Substitutions in a nanobody modelled against a plasmid stabilization system protein

The target is a plasmid stabilization system protein from Hyphomicrobiales.

Target sequence: MKLLVAEAAQADLQRLHTFLSDVNLESAHRAVAAITNAIDSLDLFPDRGRPSPIPFIRELIVPFGSSNYVVRYTHNAERDELIVLRIWHGRESRE

Starting nanobody, numbered sequentially along the chain: QVQLQESGGGLVQAGGSLRLSCAASGRTSSIKIMGWFRQAPGKEREFVAAVELRVGLTYYADSVKGRFTISRDNAKNTVFLQMNSLKPEDTAVYYCAGDDRSDPEPFRGRADYWGKGTQVTVSS

Predicted structure:
Amino acid sequence: MKLLVAEAAQADLQRLHTFLSDVNLESAHRAVAAITNAIDSLDLFPDRGRPSPIPFIRELIVPFGSSNYVVRYTHNAERDELIVLRIWHGRESRE
Amino acid sequence: QVQLQESGGGLVQAGGSLRLSCAASGRTSSIKIMGWFRQAPGKEREFVAAVELRVGLTYYADSVKGRFTISRDNAKNTVFLQMNSLKPEDTAVYYCAGDDRSDPEPFRGRADYWGKGTQVTVSS
């Protein structure tokens, strides 16, 4: 399977890492690891994310502490392609 | 095992640019982060830049922020360091480094894999 991380998602993760690093570097490391491991799982289980209100878009919930991160992605089974579109902290969006 | 091969070093005038490349070969699937260190004569080796290979998170030393850009090839086995606005203080041997760990402080003064280094000399 071809798994890509879009520029917007890379920027999202950079923003999240910067924010967490200002508070606690170890939390930043753990959050990036949790998100990266969750994205890696999509290589084997591309449809594990829940359907979103947007057609063909799924959202993977990544638990972290008392909250979570959300990985928004699209999966095209015919082309065996998965694109990570956005990443955000659960408290940034309540959808 | 993993082998790292640098290229692109050389002599350049102050204000100029160089682009370093580092190609990884061998069992590269375990590498989580790749980056660059440099060592000037009589100084300790210092961190320059790094990129996390899955999601593309980048890190820079304060001394190079805004002048250097790290990037990677879509093939995932090569990283590049674009060095702009070069200063004589950037003169050093530049080493490619790789590590099987991802870390918010890249490498923490060590790496699992090292290249042999490429000389960058910036004349005034």

All structures and binding effects described here come from computation rather than measurement.

Trial 1. L57M and Y59R in CDR2, with E105P in CDR3, are expected to reduce affinity. In the parent, Leu57 lies against target Gln14, His17 and Val32, Tyr59 against His17, and Glu105 against Leu25. The variant cannot be placed reliably on the target, so its contacts are unknown and no single substitution can be blamed.

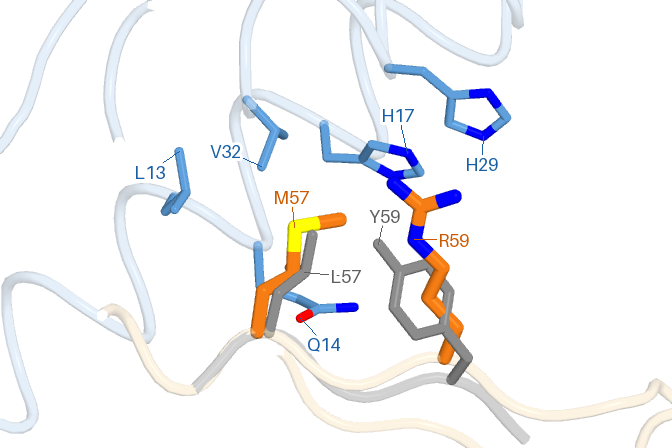
L57M and Y59R near target Gln14, His17 and Val32, with old side chains in gray, new ones in orange and target residues in blue. In every panel, a dashed line is a polar contact in that particular model; the description keeps to bonds found in a majority of the models.

Trial 2. R54K, G56P and Y59Q, all in CDR2, are computed to be unfavorable. The parent's Arg54 forms salt bridges with target Asp40 and Asp43 and rests on Thr36, while Gly56 only grazes target Gln10. Proline may constrain the loop, and glutamine offers target His17 no ring, but the binding mode is too uncertain to check either idea.

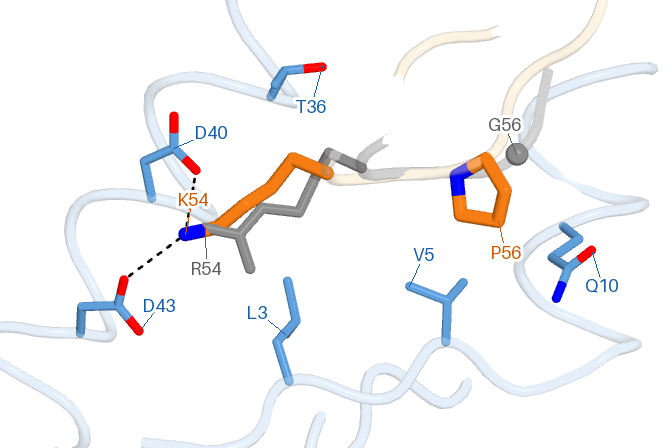
R54K and G56P with target Gln10, Thr36, Asp40 and Asp43.

Trial 3. Pairing R54W with S102K in CDR3 is expected to reduce affinity. Tryptophan has no charge to offer the two target aspartates, and the parent's Ser102 has no lasting contact to lose. That casts suspicion on position 54, although no dependable complex emerges.

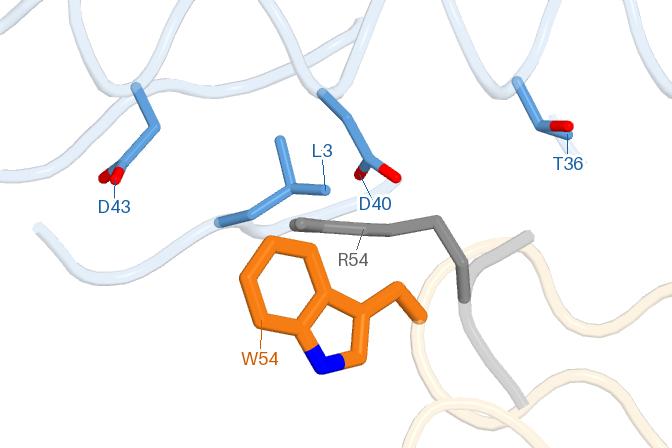
R54W with target Leu3, Thr36, Asp40 and Asp43.

Trial 4. D103N alone is expected to enhance affinity greatly, and the variant becomes the parent. Neither side chain holds a steady contact with the target, but the binder's Arg54 now reaches target Leu3. Removing a negative charge while keeping the shape may help CDR3 settle near an acidic surface, though the contacts do not account for so large an effect.

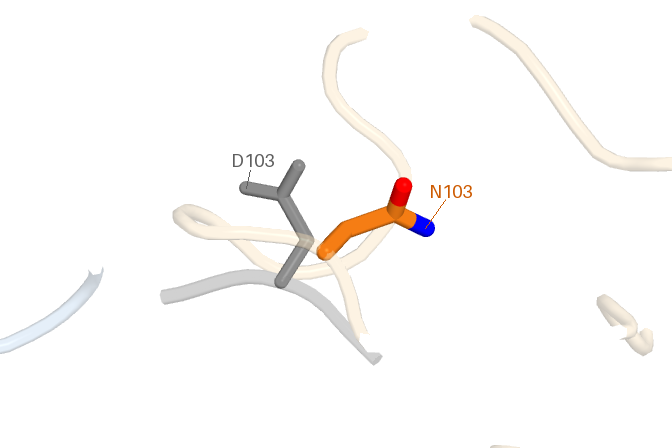
D103N, with the old binder overlaid on the new pose and no target residue near enough to draw.

Trial 5. R54K with L57Q is computed to be strongly unfavorable. Lys54 keeps both salt bridges and the contact with target Leu3. Gln57 keeps the leucine's neighbors and adds a hydrogen bond to target Gln14, and the binder's Glu52 gains one to target Thr36. The contacts therefore do not explain the loss. Perhaps a polar amide sits poorly beside target Val32, or lysine bridges two carboxylates less well than arginine's broad guanidinium.

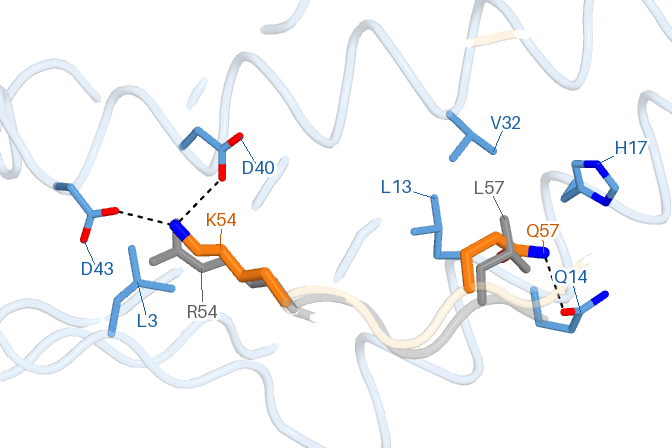
R54K and L57Q with target Leu3, Gln14, His17, Val32, Asp40 and Asp43.

Trial 6. The combination of L57I, P104D and P106S is expected to reduce affinity. Ile57 retains the leucine's contacts and adds target Leu13. In CDR3, Asp104 stays against target His29 and hydrogen bonds to it, while position 106 remains out of contact. Nothing obvious is lost at the interface, so the cost may lie in a loop loosened by the removal of two prolines.

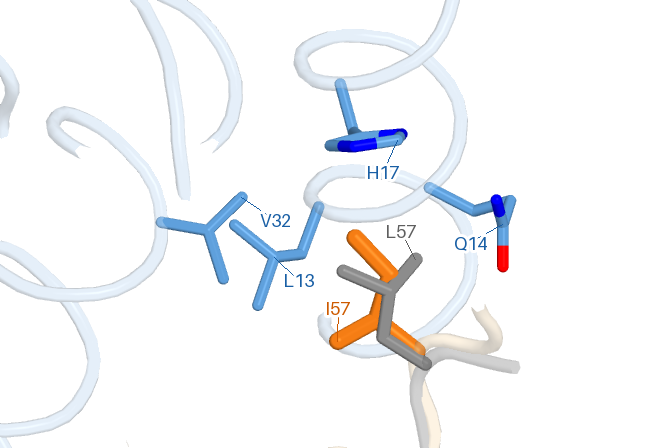
L57I with target Leu13, Gln14, His17 and Val32.

Trial 7. R54P, G56D and Y59V together are computed to be highly unfavorable. They remove the charge that pairs with target Asp40 and Asp43, put an acid close by in CDR2, and take away the ring lying against target His17. Any of these could matter, and the variant has no trustworthy placement from which to judge.

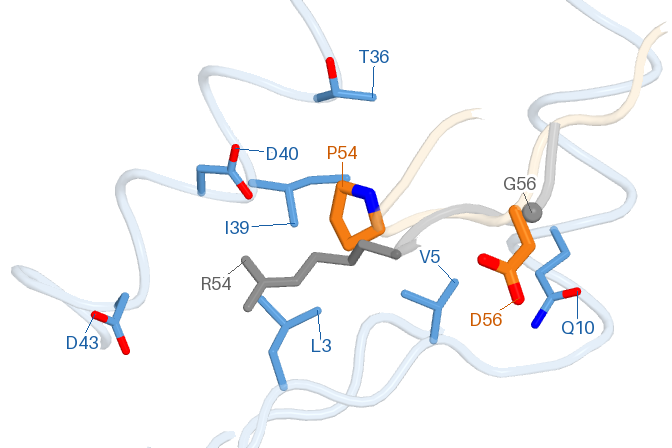
R54P and G56D with target Leu3, Gln10, Asp40 and Asp43.

Trial 8. R54T plus S102Q is expected to reduce affinity sharply. Threonine is short and neutral, so it cannot reproduce the arginine's salt bridges. Ser102 only brushes target Thr36 and Asn37 in this parent, and with the modelled complex in doubt, the glutamine's role is unknown.

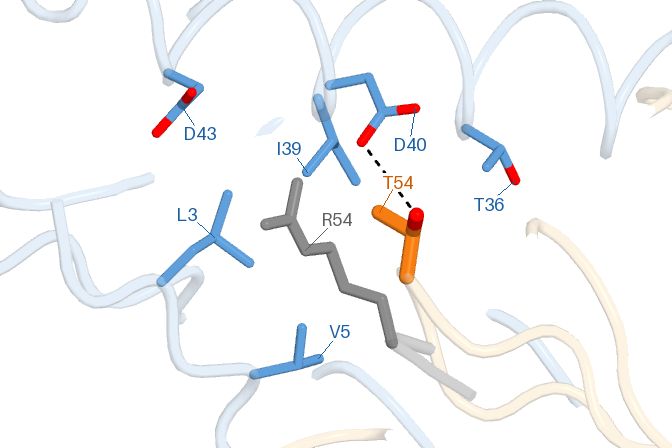
R54T with target Leu3, Asp40 and Asp43.

Trial 9. S102N and A111P, both in CDR3, are computed to be favorable, and both are carried forward. Where serine scarcely reached the target, Asn102 hydrogen bonds to target Asn37 and Asp40. Its amide is longer and can both donate and accept, which suits this polar stretch of helix. Position 111 has no regular contact before or after, but proline may stiffen the loop, so the credit cannot be divided.

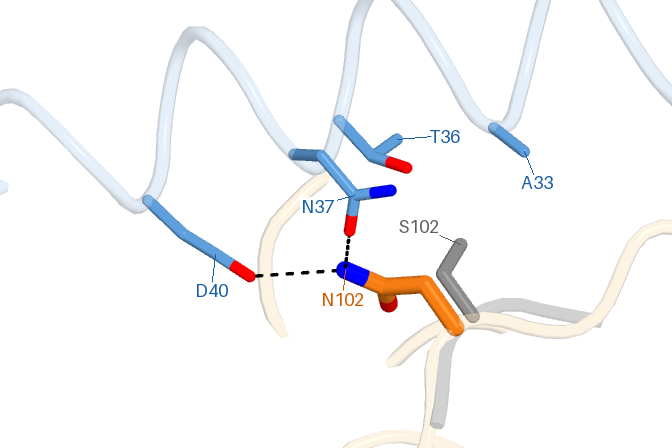
S102N with target Ala33, Thr36, Asn37 and Asp40.

Trial 10. G56Y, L57Y and P104I are expected to reduce affinity substantially. Two large rings replace a glycine near target Gln10 and the leucine seated among target Gln14, His17 and Val32. The parent's Pro104, which leans on target His29 and makes a backbone hydrogen bond to it, goes too. Crowding in CDR2 is plausible, but the pose is unresolved.

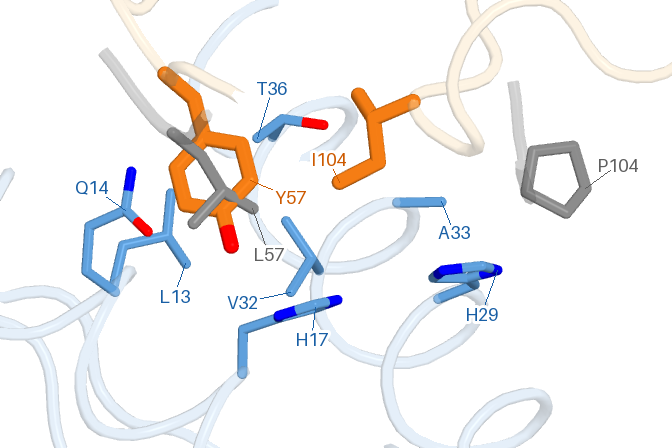
L57Y and P104I with target Gln14, His17, His29 and Val32.

Trial 11. P104I with E105T is computed to be very unfavorable. Thr105 touches target His29, as Glu105 does in this parent, but Ile104 keeps neither the proline's packing nor its backbone hydrogen bond. The loop's hold on the histidine appears to weaken.

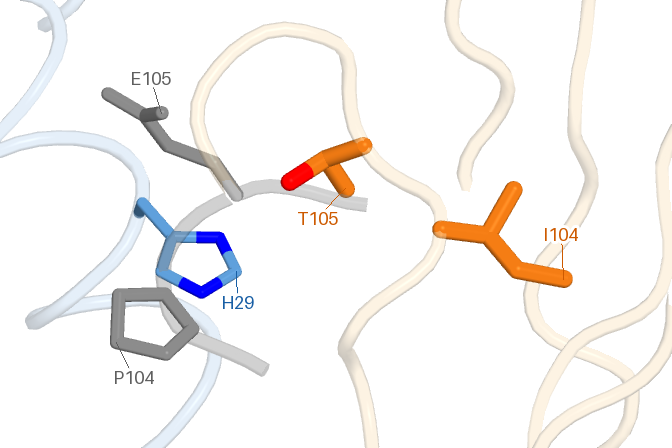
P104I and E105T near target His29, with the old binder overlaid on the new pose.

Trial 12. On its own, P104I is expected to reduce affinity markedly. Ile104 lies against target His29, but the backbone hydrogen bond is gone. In CDR2, Thr58 gains a backbone hydrogen bond to target Gln14, while Val55 loses its packing against target Thr36. Changes that far from the substitution suggest that the whole binder shifts a little.

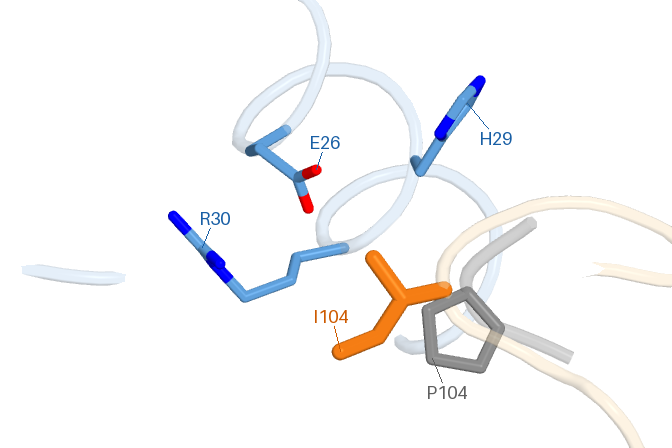
P104I with target Glu26, His29 and Arg30.

Trial 13. R54Q and L57V together are computed to be strongly unfavorable. Glutamine can hydrogen bond but cannot form salt bridges with target Asp40 and Asp43, and valine has less reach than leucine toward target His17 and Val32. These remain chemical arguments, since no reliable binding mode is found.

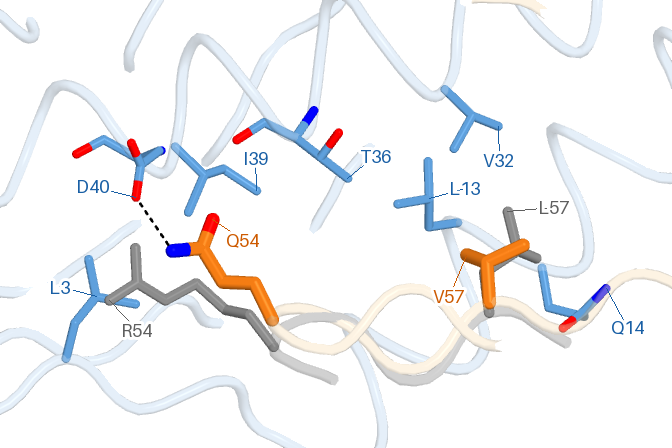
R54Q and L57V with target Leu3, Gln14, Val32 and Asp40.

Trial 14. A large drop in affinity is expected from P104L. Leu104 preserves the backbone hydrogen bond to target His29 but no longer packs against it, so keeping that bond is not enough. As with isoleucine alone, the binder's Val55 comes away from target Thr36. In this parent, proline may set a loop shape that lets both CDRs sit well.

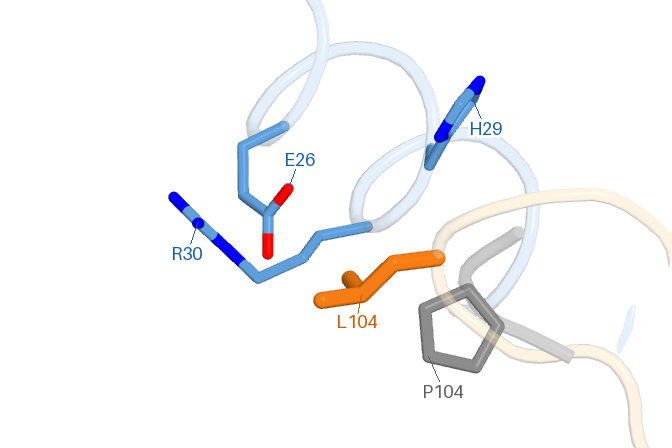
P104L with target Glu26, His29 and Arg30.

Trial 15. R108K in CDR3 is computed to be about neutral, and the parent is retained. Neither residue engages the target consistently, and the positive charge is conserved, which fits the lack of an effect.

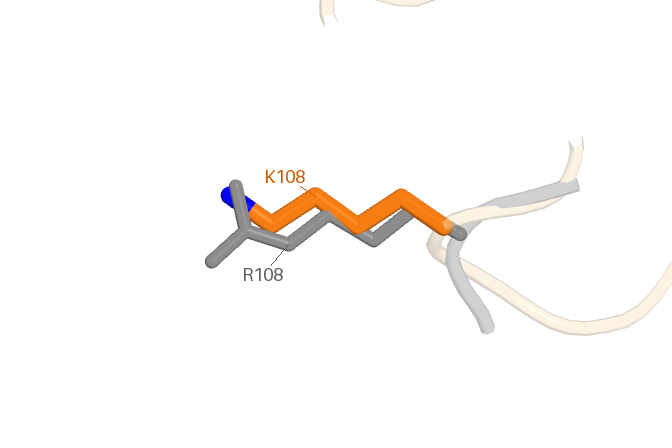
R108K, with no target residue near enough to draw.

Trial 16. E52N, P104I and P106D together are expected to enhance affinity greatly, and this variant becomes the parent. Glu52 in CDR2 skimmed target Val32 and Thr36, and Asn52 skims only Thr36. Ile104 rests against target His29 without the backbone hydrogen bond, position 106 still makes no steady contact, and the binder's Asn103 gains packing against target Ala33. Since P104I alone is computed to be costly, one or both companions must offset it or change how it fits. Removing the charge at 52 may suit the facing surface, or replacing both prolines may reshape CDR3, but neither idea is tested separately.

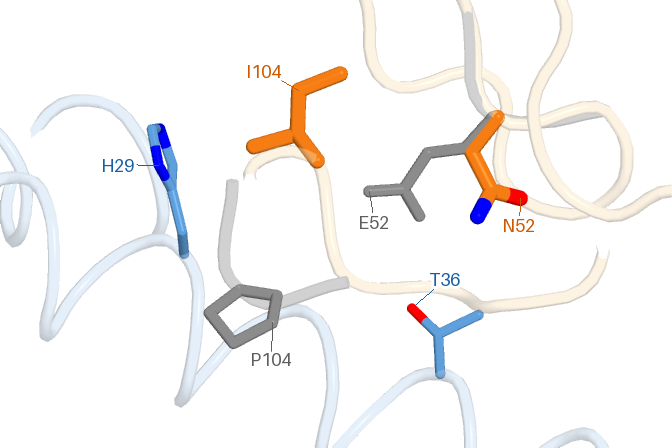
P104I and E52N with target His29 and Thr36, the old binder overlaid on the new pose.

Trial 17. S30G in CDR1 and D100R in CDR3 are expected to leave affinity essentially unchanged, and they are not adopted. Neither position has a persistent target contact before or after, which may be why the pair is tolerated despite a charge reversal.

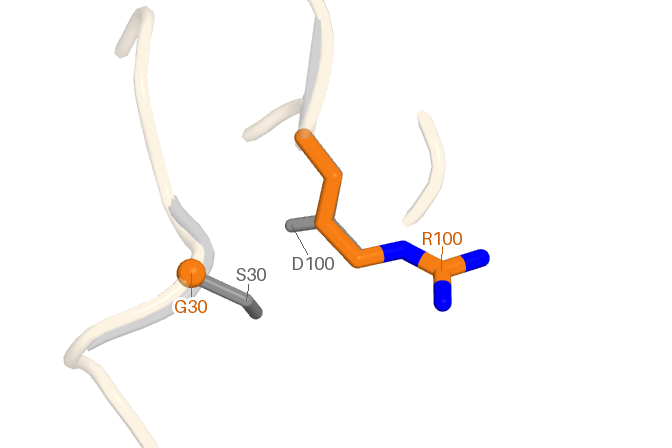
S30G and D100R, with no target residue near enough to draw.

Trial 18. N102D, N103T and I104G are computed to be highly unfavorable. The parent's Asn102 lies against target Ala33 and Thr36 and hydrogen bonds to Asn37 and Asp40, whereas Asp102 has only a faint contact with Thr36. Its carboxylate lacks the amide's donor and probably repels target Asp40. Thr103 loses target Ala33 and merely grazes His29, and Gly104 lets go of His29, so all three may contribute.

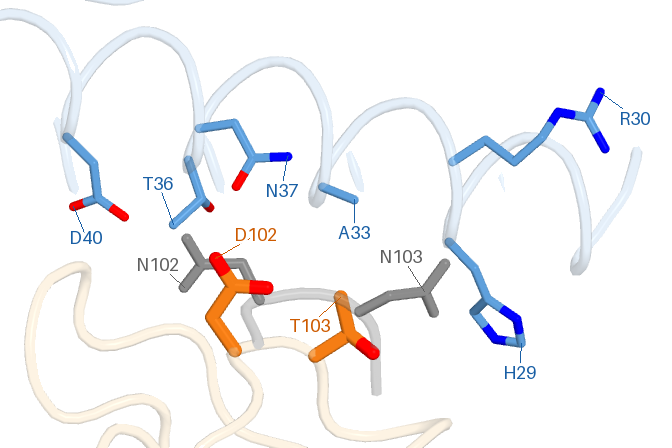
N102D and N103T with target His29, Ala33, Thr36, Asn37 and Asp40.

The best design overall comes from trial 16 and carries E52N, S102N, D103N, P104I, P106D and A111P. Its modelled interface is confident, and it is expected to bind much more strongly than the starting nanobody.

Final sequence: QVQLQESGGGLVQAGGSLRLSCAASGRTSSIKIMGWFRQAPGKEREFVAAVNLRVGLTYYADSVKGRFTISRDNAKNTVFLQMNSLKPEDTAVYYCAGDDRNNIEDFRGRPDYWGKGTQVTVSS

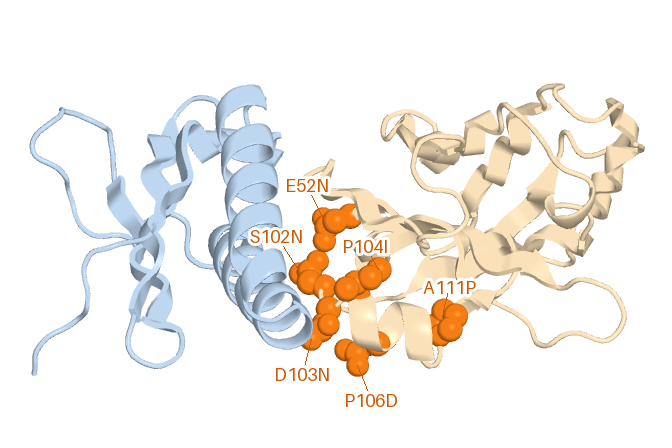
The final complex, with the target in pale blue, the binder in pale orange and side chains that differ from the start as orange spheres.

The predictions favor positive charge opposite the target's acidic pair. The binder's Arg54 bridges Asp40 and Asp43 and touches Leu3, and its Lys32 also pairs with Asp40. Along the target helices, they favor medium-sized aliphatic side chains and an aromatic ring from CDR2: Val55 against Leu13 and Thr36, Leu57 against Gln14, His17 and Val32, and Tyr59 against His17. Every variant replacing Arg54, Leu57 or Tyr59 is computed to be unfavorable, even with lysine at 54 or isoleucine at 57, although none of these substitutions is tried alone.

In CDR3, the predictions favor neutral amides, with Asn102 hydrogen bonding to target Asn37 and Asp40, and Asn103 lying against target Ala33. Target His29 is met by the binder's Ile104 and by Glu105, which hydrogen bonds to it. Position 104 depends on its surroundings, with proline preferred to isoleucine or leucine as a single change, and isoleucine faring well only alongside Asn52 and Asp106. The predictions argue against aspartate at 102 or 103, against bulky or polar replacements for Leu57, and against judging a substitution by its added hydrogen bonds alone.